# Mutating a minibinder against nucleoside-triphosphatase B9Q02_10470

The starting design is an 82-residue minibinder that sits with its β-sheet against nucleoside-triphosphatase B9Q02_10470 from Candidatus Marsarchaeota. All structures and binding effects here are computed estimates that have not been tested experimentally.

Target sequence: MNKRFFVTGEPGVGKTTLVLRVVERLATRYKVGGFYTPEVKWKNTRIGFKVVEIGGKREAWLAKVGEQKGAKFGRYTLVLEGALLAKEALERAVSECDLVVIDEIGPMELAFQELKRAIELVLKSEKRVLGVVHRSLAHEFPSVFFLTKQNREQALRVALESLGECF

Starting binder: SLEEILREIRKTPEYKRFLRKLKKENPELARRVERAMRGEAEFKGQQYGIYPIIGDYVVNFHFDPDGKLVAVEAFPKKYSLR

Predicted structure:
Amino acid sequence: MNKRFFVTGEPGVGKTTLVLRVVERLATRYKVGGFYTPEVKWKNTRIGFKVVEIGGKREAWLAKVGEQKGAKFGRYTLVLEGALLAKEALERAVSECDLVVIDEIGPMELAFQELKRAIELVLKSEKRVLGVVHRSLAHEFPSVFFLTKQNREQALRVALESLGECF
Amino acid sequence: SLEEILREIRKTPEYKRFLRKLKKENPELARRVERAMRGEAEFKGQQYGIYPIIGDYVVNFHFDPDGKLVAVEAFPKKYSLR
């Protein structure tokens, strides 16, 4: 089956919250894997991003400010450990899971070549995919739902219908 | 039709705000967008959006499931899955 749901929207609109709600609803019937990428804040200022494995306990930095070693991405330094965790999470999910979560398919994640290849692997697979797509990449996908504060419940219904069985 | 869709987009406050801002920040792109919206460019529709490539930019017209325009934005065409 090639059932997919992709979502985009402005920063802070609730894309990761939507992802986690969908996962919570579908995990009772499907084995879910992949990763999501929460921001990390210090004194109300974003200082970076971590990768958190779905269906596991691991997390690692993907990008953070003030780090001297590593490639730069805007004001962040890229951290390979998080990219490798995300890559491994995706590879395991393709092998073992019914639904693969990718939060986010964006310029930062694609700056890591191995993670980019793992994302491509998932997208070419026959697995169900729940993806968050950066707004600058929406044009590369056939169907990307634009999340707003007003349509969050509609987004959840559409996501569940696209990815799951009617219940 | 596409022509009717583009005409309706041009009337929206979302497009008008986008265009005003664009005229200040990138007047050449703004002129290209205006010409595209009057039929000088090809548009490829997708389920929830229209994403023309205009110069070195992608311009996103995002619609909700009811067909209402909810956002317009432009990004440099910089990263790709391919």

The sheet covers the target's R135 to F146 stretch. Binder H62, V70 and A71 gather around target F146, Y51 and V58 lean on target H139, and E73 and F75 meet target R135. At one edge, binder Q46, Q47 and Y48 run alongside target P142 to F145. The binder's tail reaches further, placing Y79 on target F73 and P107, and L81 among target L110, L123 and F141.

Each trial mutates the running best, initially this design, and is compared with it.

## Trial 1: H62F

Predicted affinity diminishes with H62F. Binder H62, on strand 3, packs against target F146. Phenylalanine keeps that contact and also reaches target T8 and A138, while binder Q46 gains a hydrogen bond to the target's F141 backbone.

The added contacts don't explain the loss. Possibly the site suits histidine's smaller, polar ring better. The starting design stays.

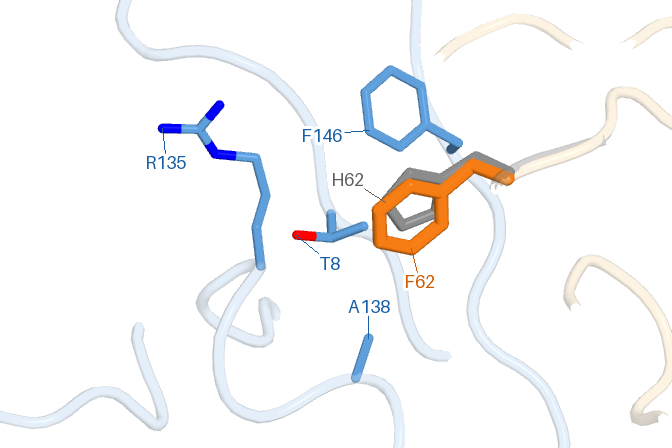
H62F near target T8, R135, A138 and F146, with the old side chain in gray, the new one in orange and target residues in blue. Only one of the repeated predictions is pictured each time, with dashes for its possible hydrogen bonds; the discussion ignores those that don't recur across predictions.

## Trial 2: Q46L and L81R

Together, Q46L and L81R are a large predicted regression. On strand 1, L46 still rests on target P142 but cannot make glutamine's hydrogen bond to the H139 backbone. Neighboring binder Q47 also loses its backbone pairing with P142.

In the tail, R81 gives up leucine's packing on target L110, L123 and F141 and its backbone hydrogen bond to E140. A charge is a poor match for that greasy patch, but either mutation could be responsible, and both are dropped.

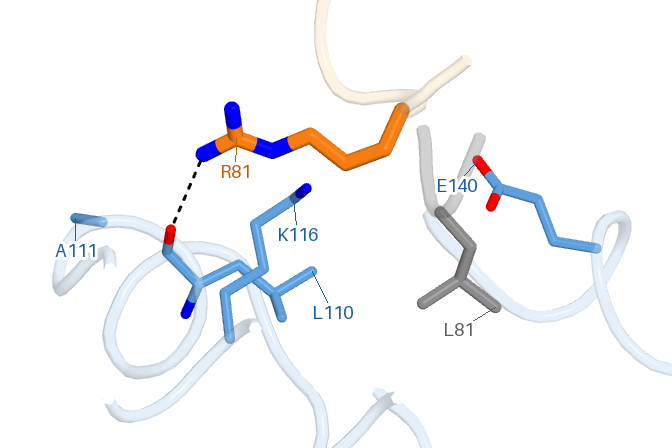
L81R near target L110, A111, K116 and E140, with the old binder superimposed on the new pose.

## Trial 3: E73D

E73D is predicted to benefit binding. Binder E73, on strand 4, both packs against target R135 and forms a salt bridge with it. Aspartate keeps the salt bridge without the packing.

Being one methylene shorter, it may hold the charge in place with less flexibility to lose on binding. The design with D73 becomes the running best.

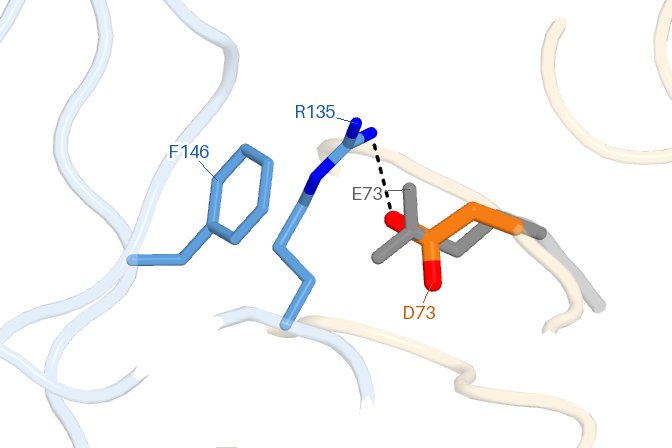
E73D beside target R135 and F146.

## Trial 4: N60W and D73E

Modeled affinity falls sharply with N60W and D73E, and the binder no longer has a reliable placement on the target. Before the change, binder N60 on strand 3 hydrogen-bonds to the target's R135 backbone, and D73 pairs with the R135 side chain.

The starting design docks with E73, so suspicion falls on the bulky tryptophan, although it is not tested alone. Neither mutation is kept.

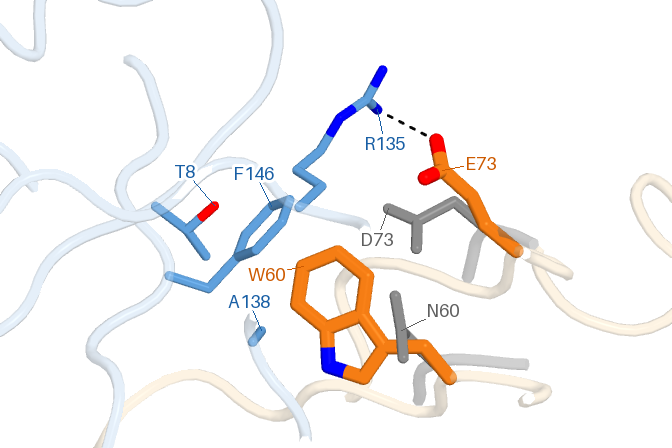
N60W and D73E with target T8, R135, A138 and F146.

## Trial 5: L81A

L81A is a step back in predicted binding. Here binder L81 packs on target L110 and F141 and makes a backbone hydrogen bond to E140, whereas alanine holds no lasting contact. The binder shifts, and its S80 loses a backbone hydrogen bond to target K116, though Q46 gains one to the F141 backbone.

A methyl group seems too short to anchor the tail in this hydrophobic patch. Leucine stays.

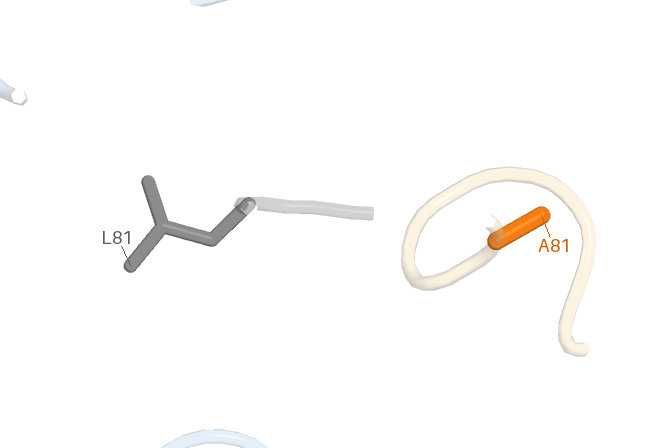
L81A with the old binder overlaid on the new pose and no target residue close enough to draw.

## Trial 6: Q46E and L81M

The combination of Q46E and L81M is predicted to be strongly detrimental. No dependable binding mode emerges, so the new side chains' contacts can't be read.

Binder Q46 had been donating a hydrogen bond to the target's H139 backbone, which a charged glutamate cannot do. Methionine at least preserves the hydrophobic character that L81 brings to target L110 and F141. Chemistry therefore points toward Q46E, without proving it. Both are discarded.

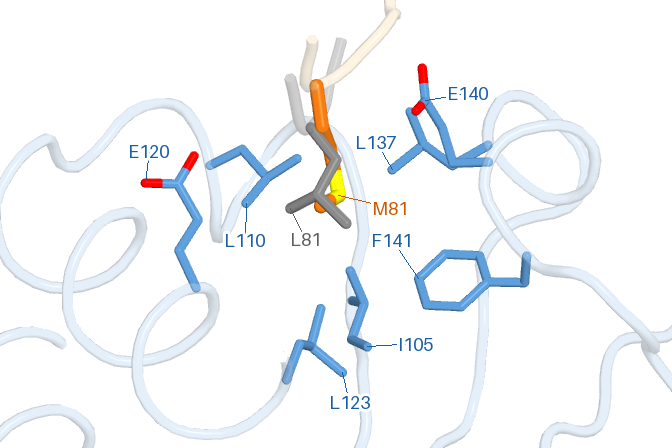
L81M with target I105, L110, E120, L123, L137, E140 and F141.

## Trial 7: M37L and V70I

Predicted affinity improves with M37L and V70I. Binder position 37, in helix 3, makes no sustained target contact with either residue. On strand 4, I70 packs against target F146 as valine did. Elsewhere, binder Q46 gains a hydrogen bond to the target's F141 backbone, I53 meets H139, and V58 meets S136.

Isoleucine's extra carbon could fit F146 more snugly, or L37 could adjust the binder's own packing. The trial can't separate these, and both mutations carry forward.

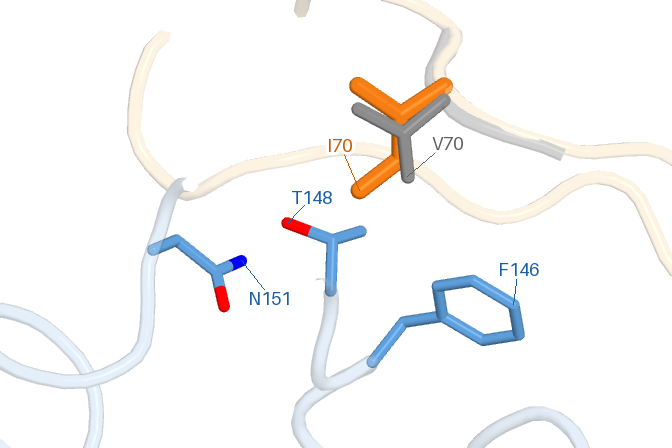
V70I next to target F146, T148 and N151.

## Trial 8: Q47L

Q47L produces a major regression in modeled binding. Binder Q47, in the loop after strand 1, pairs backbone to backbone with target P142, and both hydrogen-bonds to S143 and packs against it. Leucine retains only the packing.

Even the backbone bond goes, though leucine has the atoms to make it. This suggests that a polar side chain helps seat the loop against the target. Q47 stays.

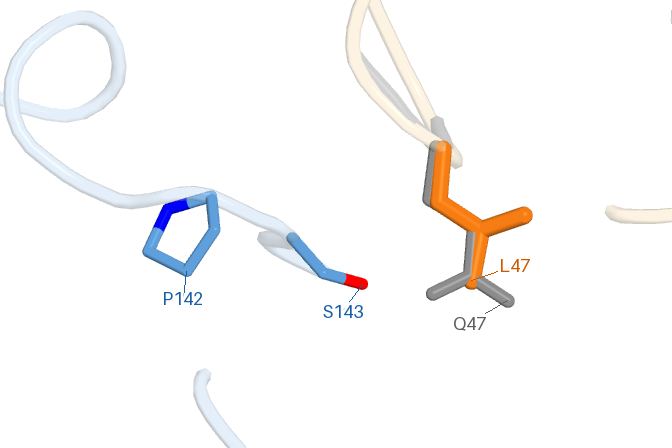
Q47L alongside target P142 and S143.

## Trial 9: K77L

K77L is predicted to be roughly neutral. This binder loop position only grazes target H139, whether it holds lysine or leucine. Binder I53 loses its contact with H139 at no evident cost.

A side chain this peripheral probably has little to gain from turning hydrophobic. The running best keeps K77.

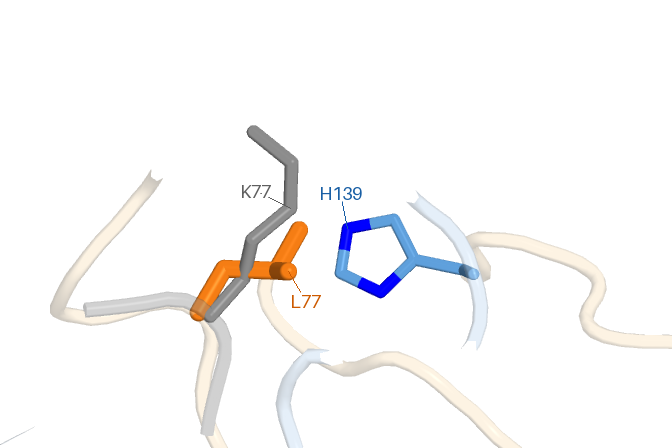
K77L near target H139.

## Trial 10: P52V

Computed affinity rises with P52V. Neither residue at this position on binder strand 2 has a stable target contact, but the surroundings rearrange. Binder Q46 trades its hydrogen bond to the target's H139 backbone for one to the A138 backbone, Y51 leaves A138, and I53 leaves H139.

The benefit is probably indirect. Proline lacks a backbone NH and fits poorly within a strand, whereas valine favors β structure and may steady the binding sheet. V52 joins the running best.

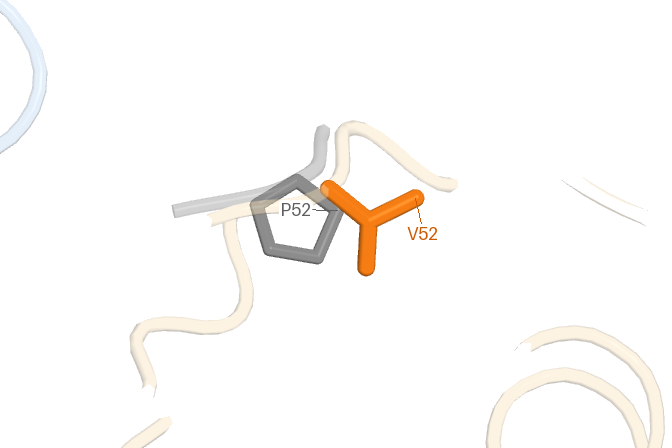
P52V, with no target residue near enough to be drawn.

## Trial 11: Y51D

Y51D is a predicted regression. On binder strand 2, aspartate still touches target H139, as tyrosine did. Binder Q46 regains its hydrogen bond to the H139 backbone and loses the one to F141.

A small carboxylate offers H139 much less surface than an aromatic ring and is costly to strip of water, which may account for the loss. Y51 stays.

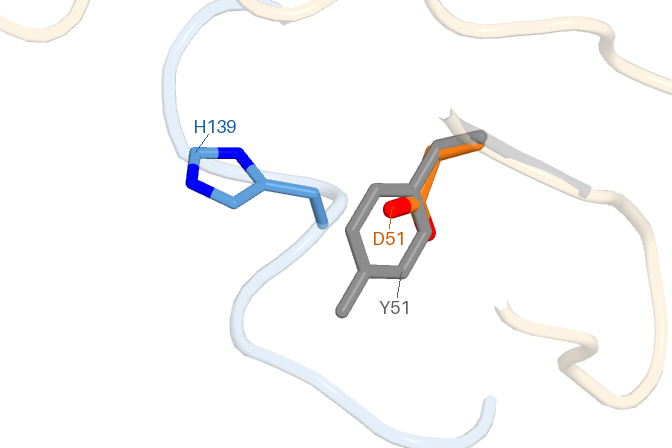
Y51D against target H139.

## Trial 12: H62L and Y79H

Applied together, H62L and Y79H are predicted to hurt binding badly. Binder L62 still packs on target F146. In the tail, however, H79 loses tyrosine's packing on target F73 and P107 and merely brushes P107, S136 and L137. Binder S80 also loses its backbone hydrogen bond to target K116.

Binder D73, which in the running best now only packs on target R135, switches back to a salt bridge, and Q46 regains its H139 backbone bond. The loosened tail is the most visible damage, but H62L may contribute. Neither is kept.

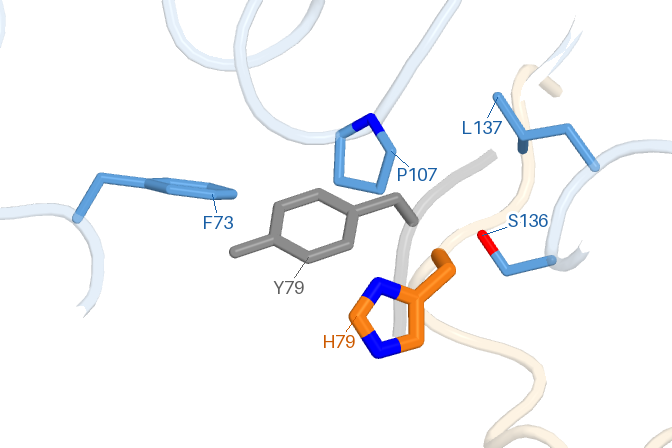
Y79H with target F73, P107, S136 and L137.

## Trial 13: H62F

On the current running best, H62F lowers predicted affinity. As in trial 1, phenylalanine adds target T8 and A138 to histidine's contact with F146. Binder D73 also recovers its salt bridge with target R135.

Again the contacts don't account for the result, but seeing it in two backgrounds strengthens the case for histidine, which stays.

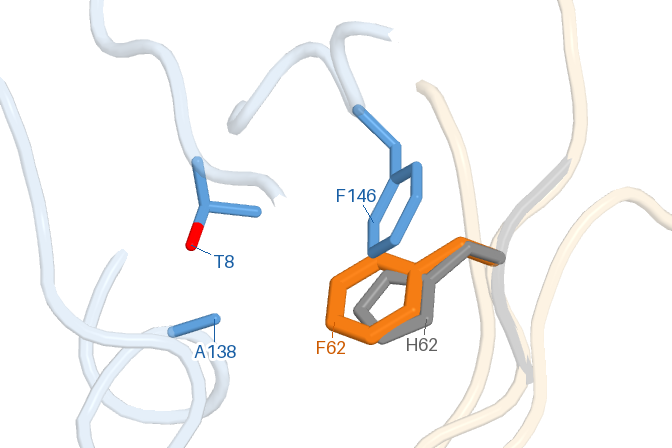
H62F among target T8, A138 and F146.

## Trial 14: V58Y and L81I

V58Y with L81I is a steep predicted regression. On binder strand 3, Y58 packs on target H139 as valine did. I81 keeps leucine's contacts with target I105, L123 and F141 and the backbone bond to E140, but packs on E140 in place of L110. Binder Y48 loses target V144, while D73 regains the R135 salt bridge.

These changes look modest for such a drop. Tyrosine may crowd the sheet against H139, or β-branched isoleucine may fit the patch poorly. Both are dropped.

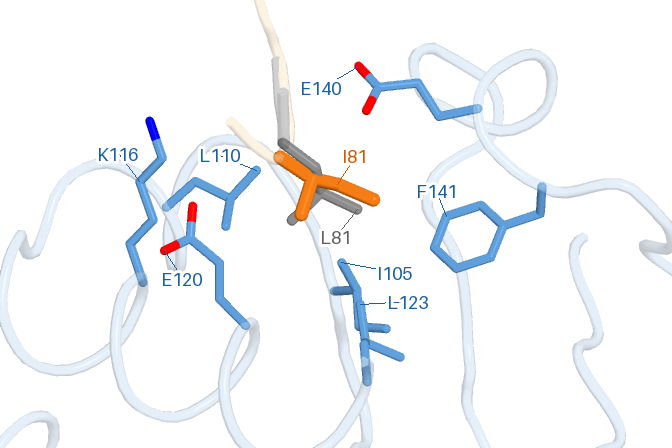
L81I with target I105, L110, K116, E120, L123, E140 and F141.

## Trial 15: Q47H and H62F

Q47H plus H62F is predicted to be detrimental. Binder H47 keeps the backbone pairing with target P142 and the packing on S143, but loses the hydrogen bond to S143. F62 again touches target T8, A138 and F146.

H62F alone gives a comparable setback, so Q47H may cost little. That would fit the P142 pairing, which leucine lost, mattering more than the S143 bond. Neither mutation carries forward.

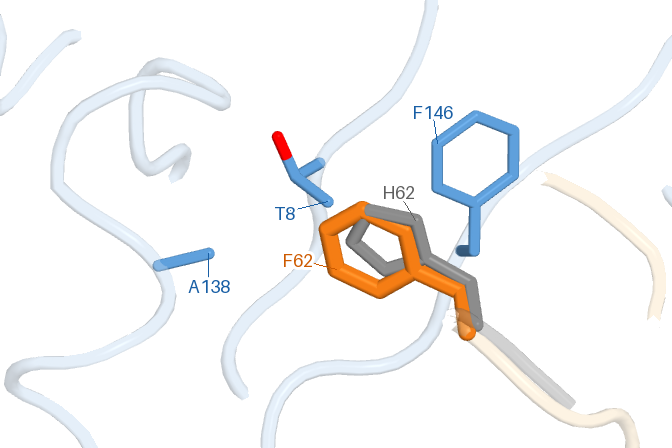
H62F, from the double mutant, with target T8, A138 and F146.

## Trial 16: Q47T and S80K

Modeled affinity is essentially retained with Q47T and S80K. Binder T47 preserves glutamine's interactions with target P142 and S143 and adds a hydrogen bond to the P142 backbone. K80 loses serine's hydrogen bonds to target K116 and E140 and only skims those residues, L110 and L137.

Both mutations could be harmless, or a gain at 47 could offset a loss at 80. The running best is unchanged.

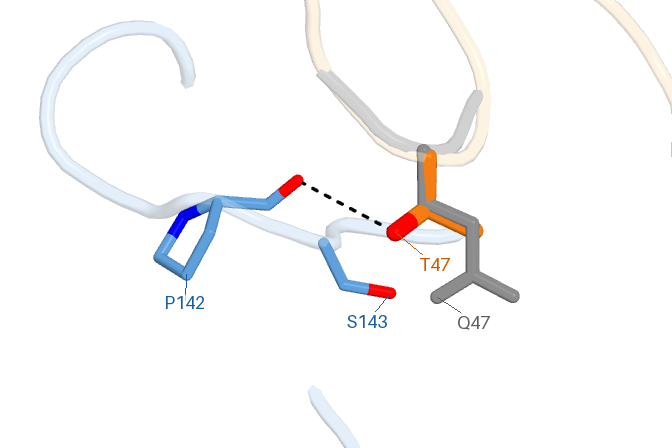
Q47T beside target P142 and S143.

## Trial 17: I70V and L81M

I70V with L81M brings no real change in predicted binding. Binder V70 keeps target F146 and also touches T148. M81 retains target I105, L110 and the backbone bond to E140, and packs on E140 while losing L123 and F141. Binder D73 loses its packing on target R135, and S80 its bond to K116.

Methionine appears tolerable here, which makes Q46E the likelier problem in trial 6. Valine's adequacy also leaves V70I's share of the gain in trial 7 uncertain. Neither mutation is adopted.

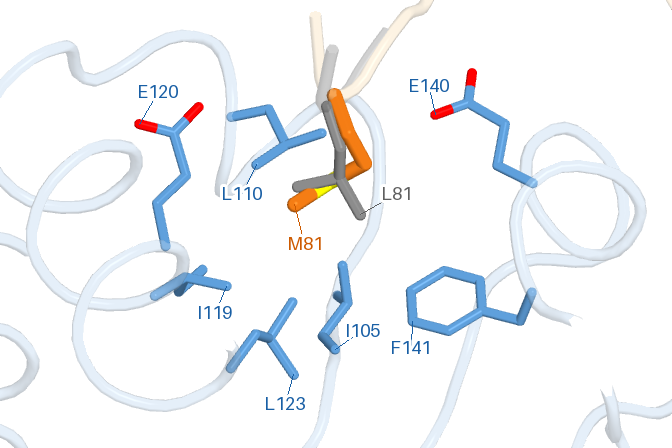
L81M with target I105, L110, I119, E120, L123, E140 and F141.

## The final design

The overall best comes from trial 10 and carries M37L, P52V, V70I and E73D. It has a confidently modeled interface and is predicted to bind far better than the starting design.

Final binder: SLEEILREIRKTPEYKRFLRKLKKENPELARRVERALRGEAEFKGQQYGIYVIIGDYVVNFHFDPDGKLIAVDAFPKKYSLR

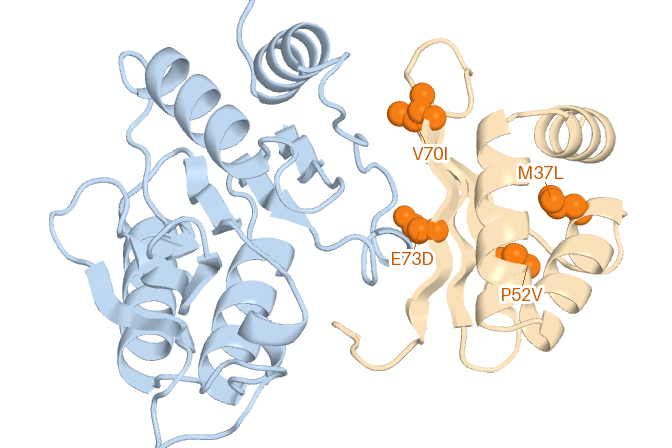
The whole final complex, with the target in pale blue, the binder in pale orange and side chains that differ from the start as orange spheres.

## What this target wants from a binder

The predictions favor a binder held at both the sheet edge and the tail. At the edge, Q46 supplies an amide that hydrogen-bonds to the target's A138 and F141 backbone. Position 47 needs to preserve the backbone pairing with target P142, as polar glutamine, threonine and histidine do and leucine does not.

In the tail, the models favor Y79 on target F73 and P107, and a sizable hydrophobic side chain at 81 for target I105, L110, L123 and F141. Leucine is best supported, methionine seems tolerated, and alanine loses the anchor.

Across the sheet, they favor Y51 and a compact V58 on target H139, H62 and isoleucine or valine at 70 on target F146, and a short aspartate at 73 by target R135. Valine is preferred to proline at 52, even without touching the target.

The clearest mutations to avoid are Q47L, Y51D, H62F and L81A. Q46L, Q46E, V58Y, N60W, H62L, Y79H, L81R and L81I are suspect, but appear only in pairs. As H62F shows, touching more of this target does not by itself improve predicted binding.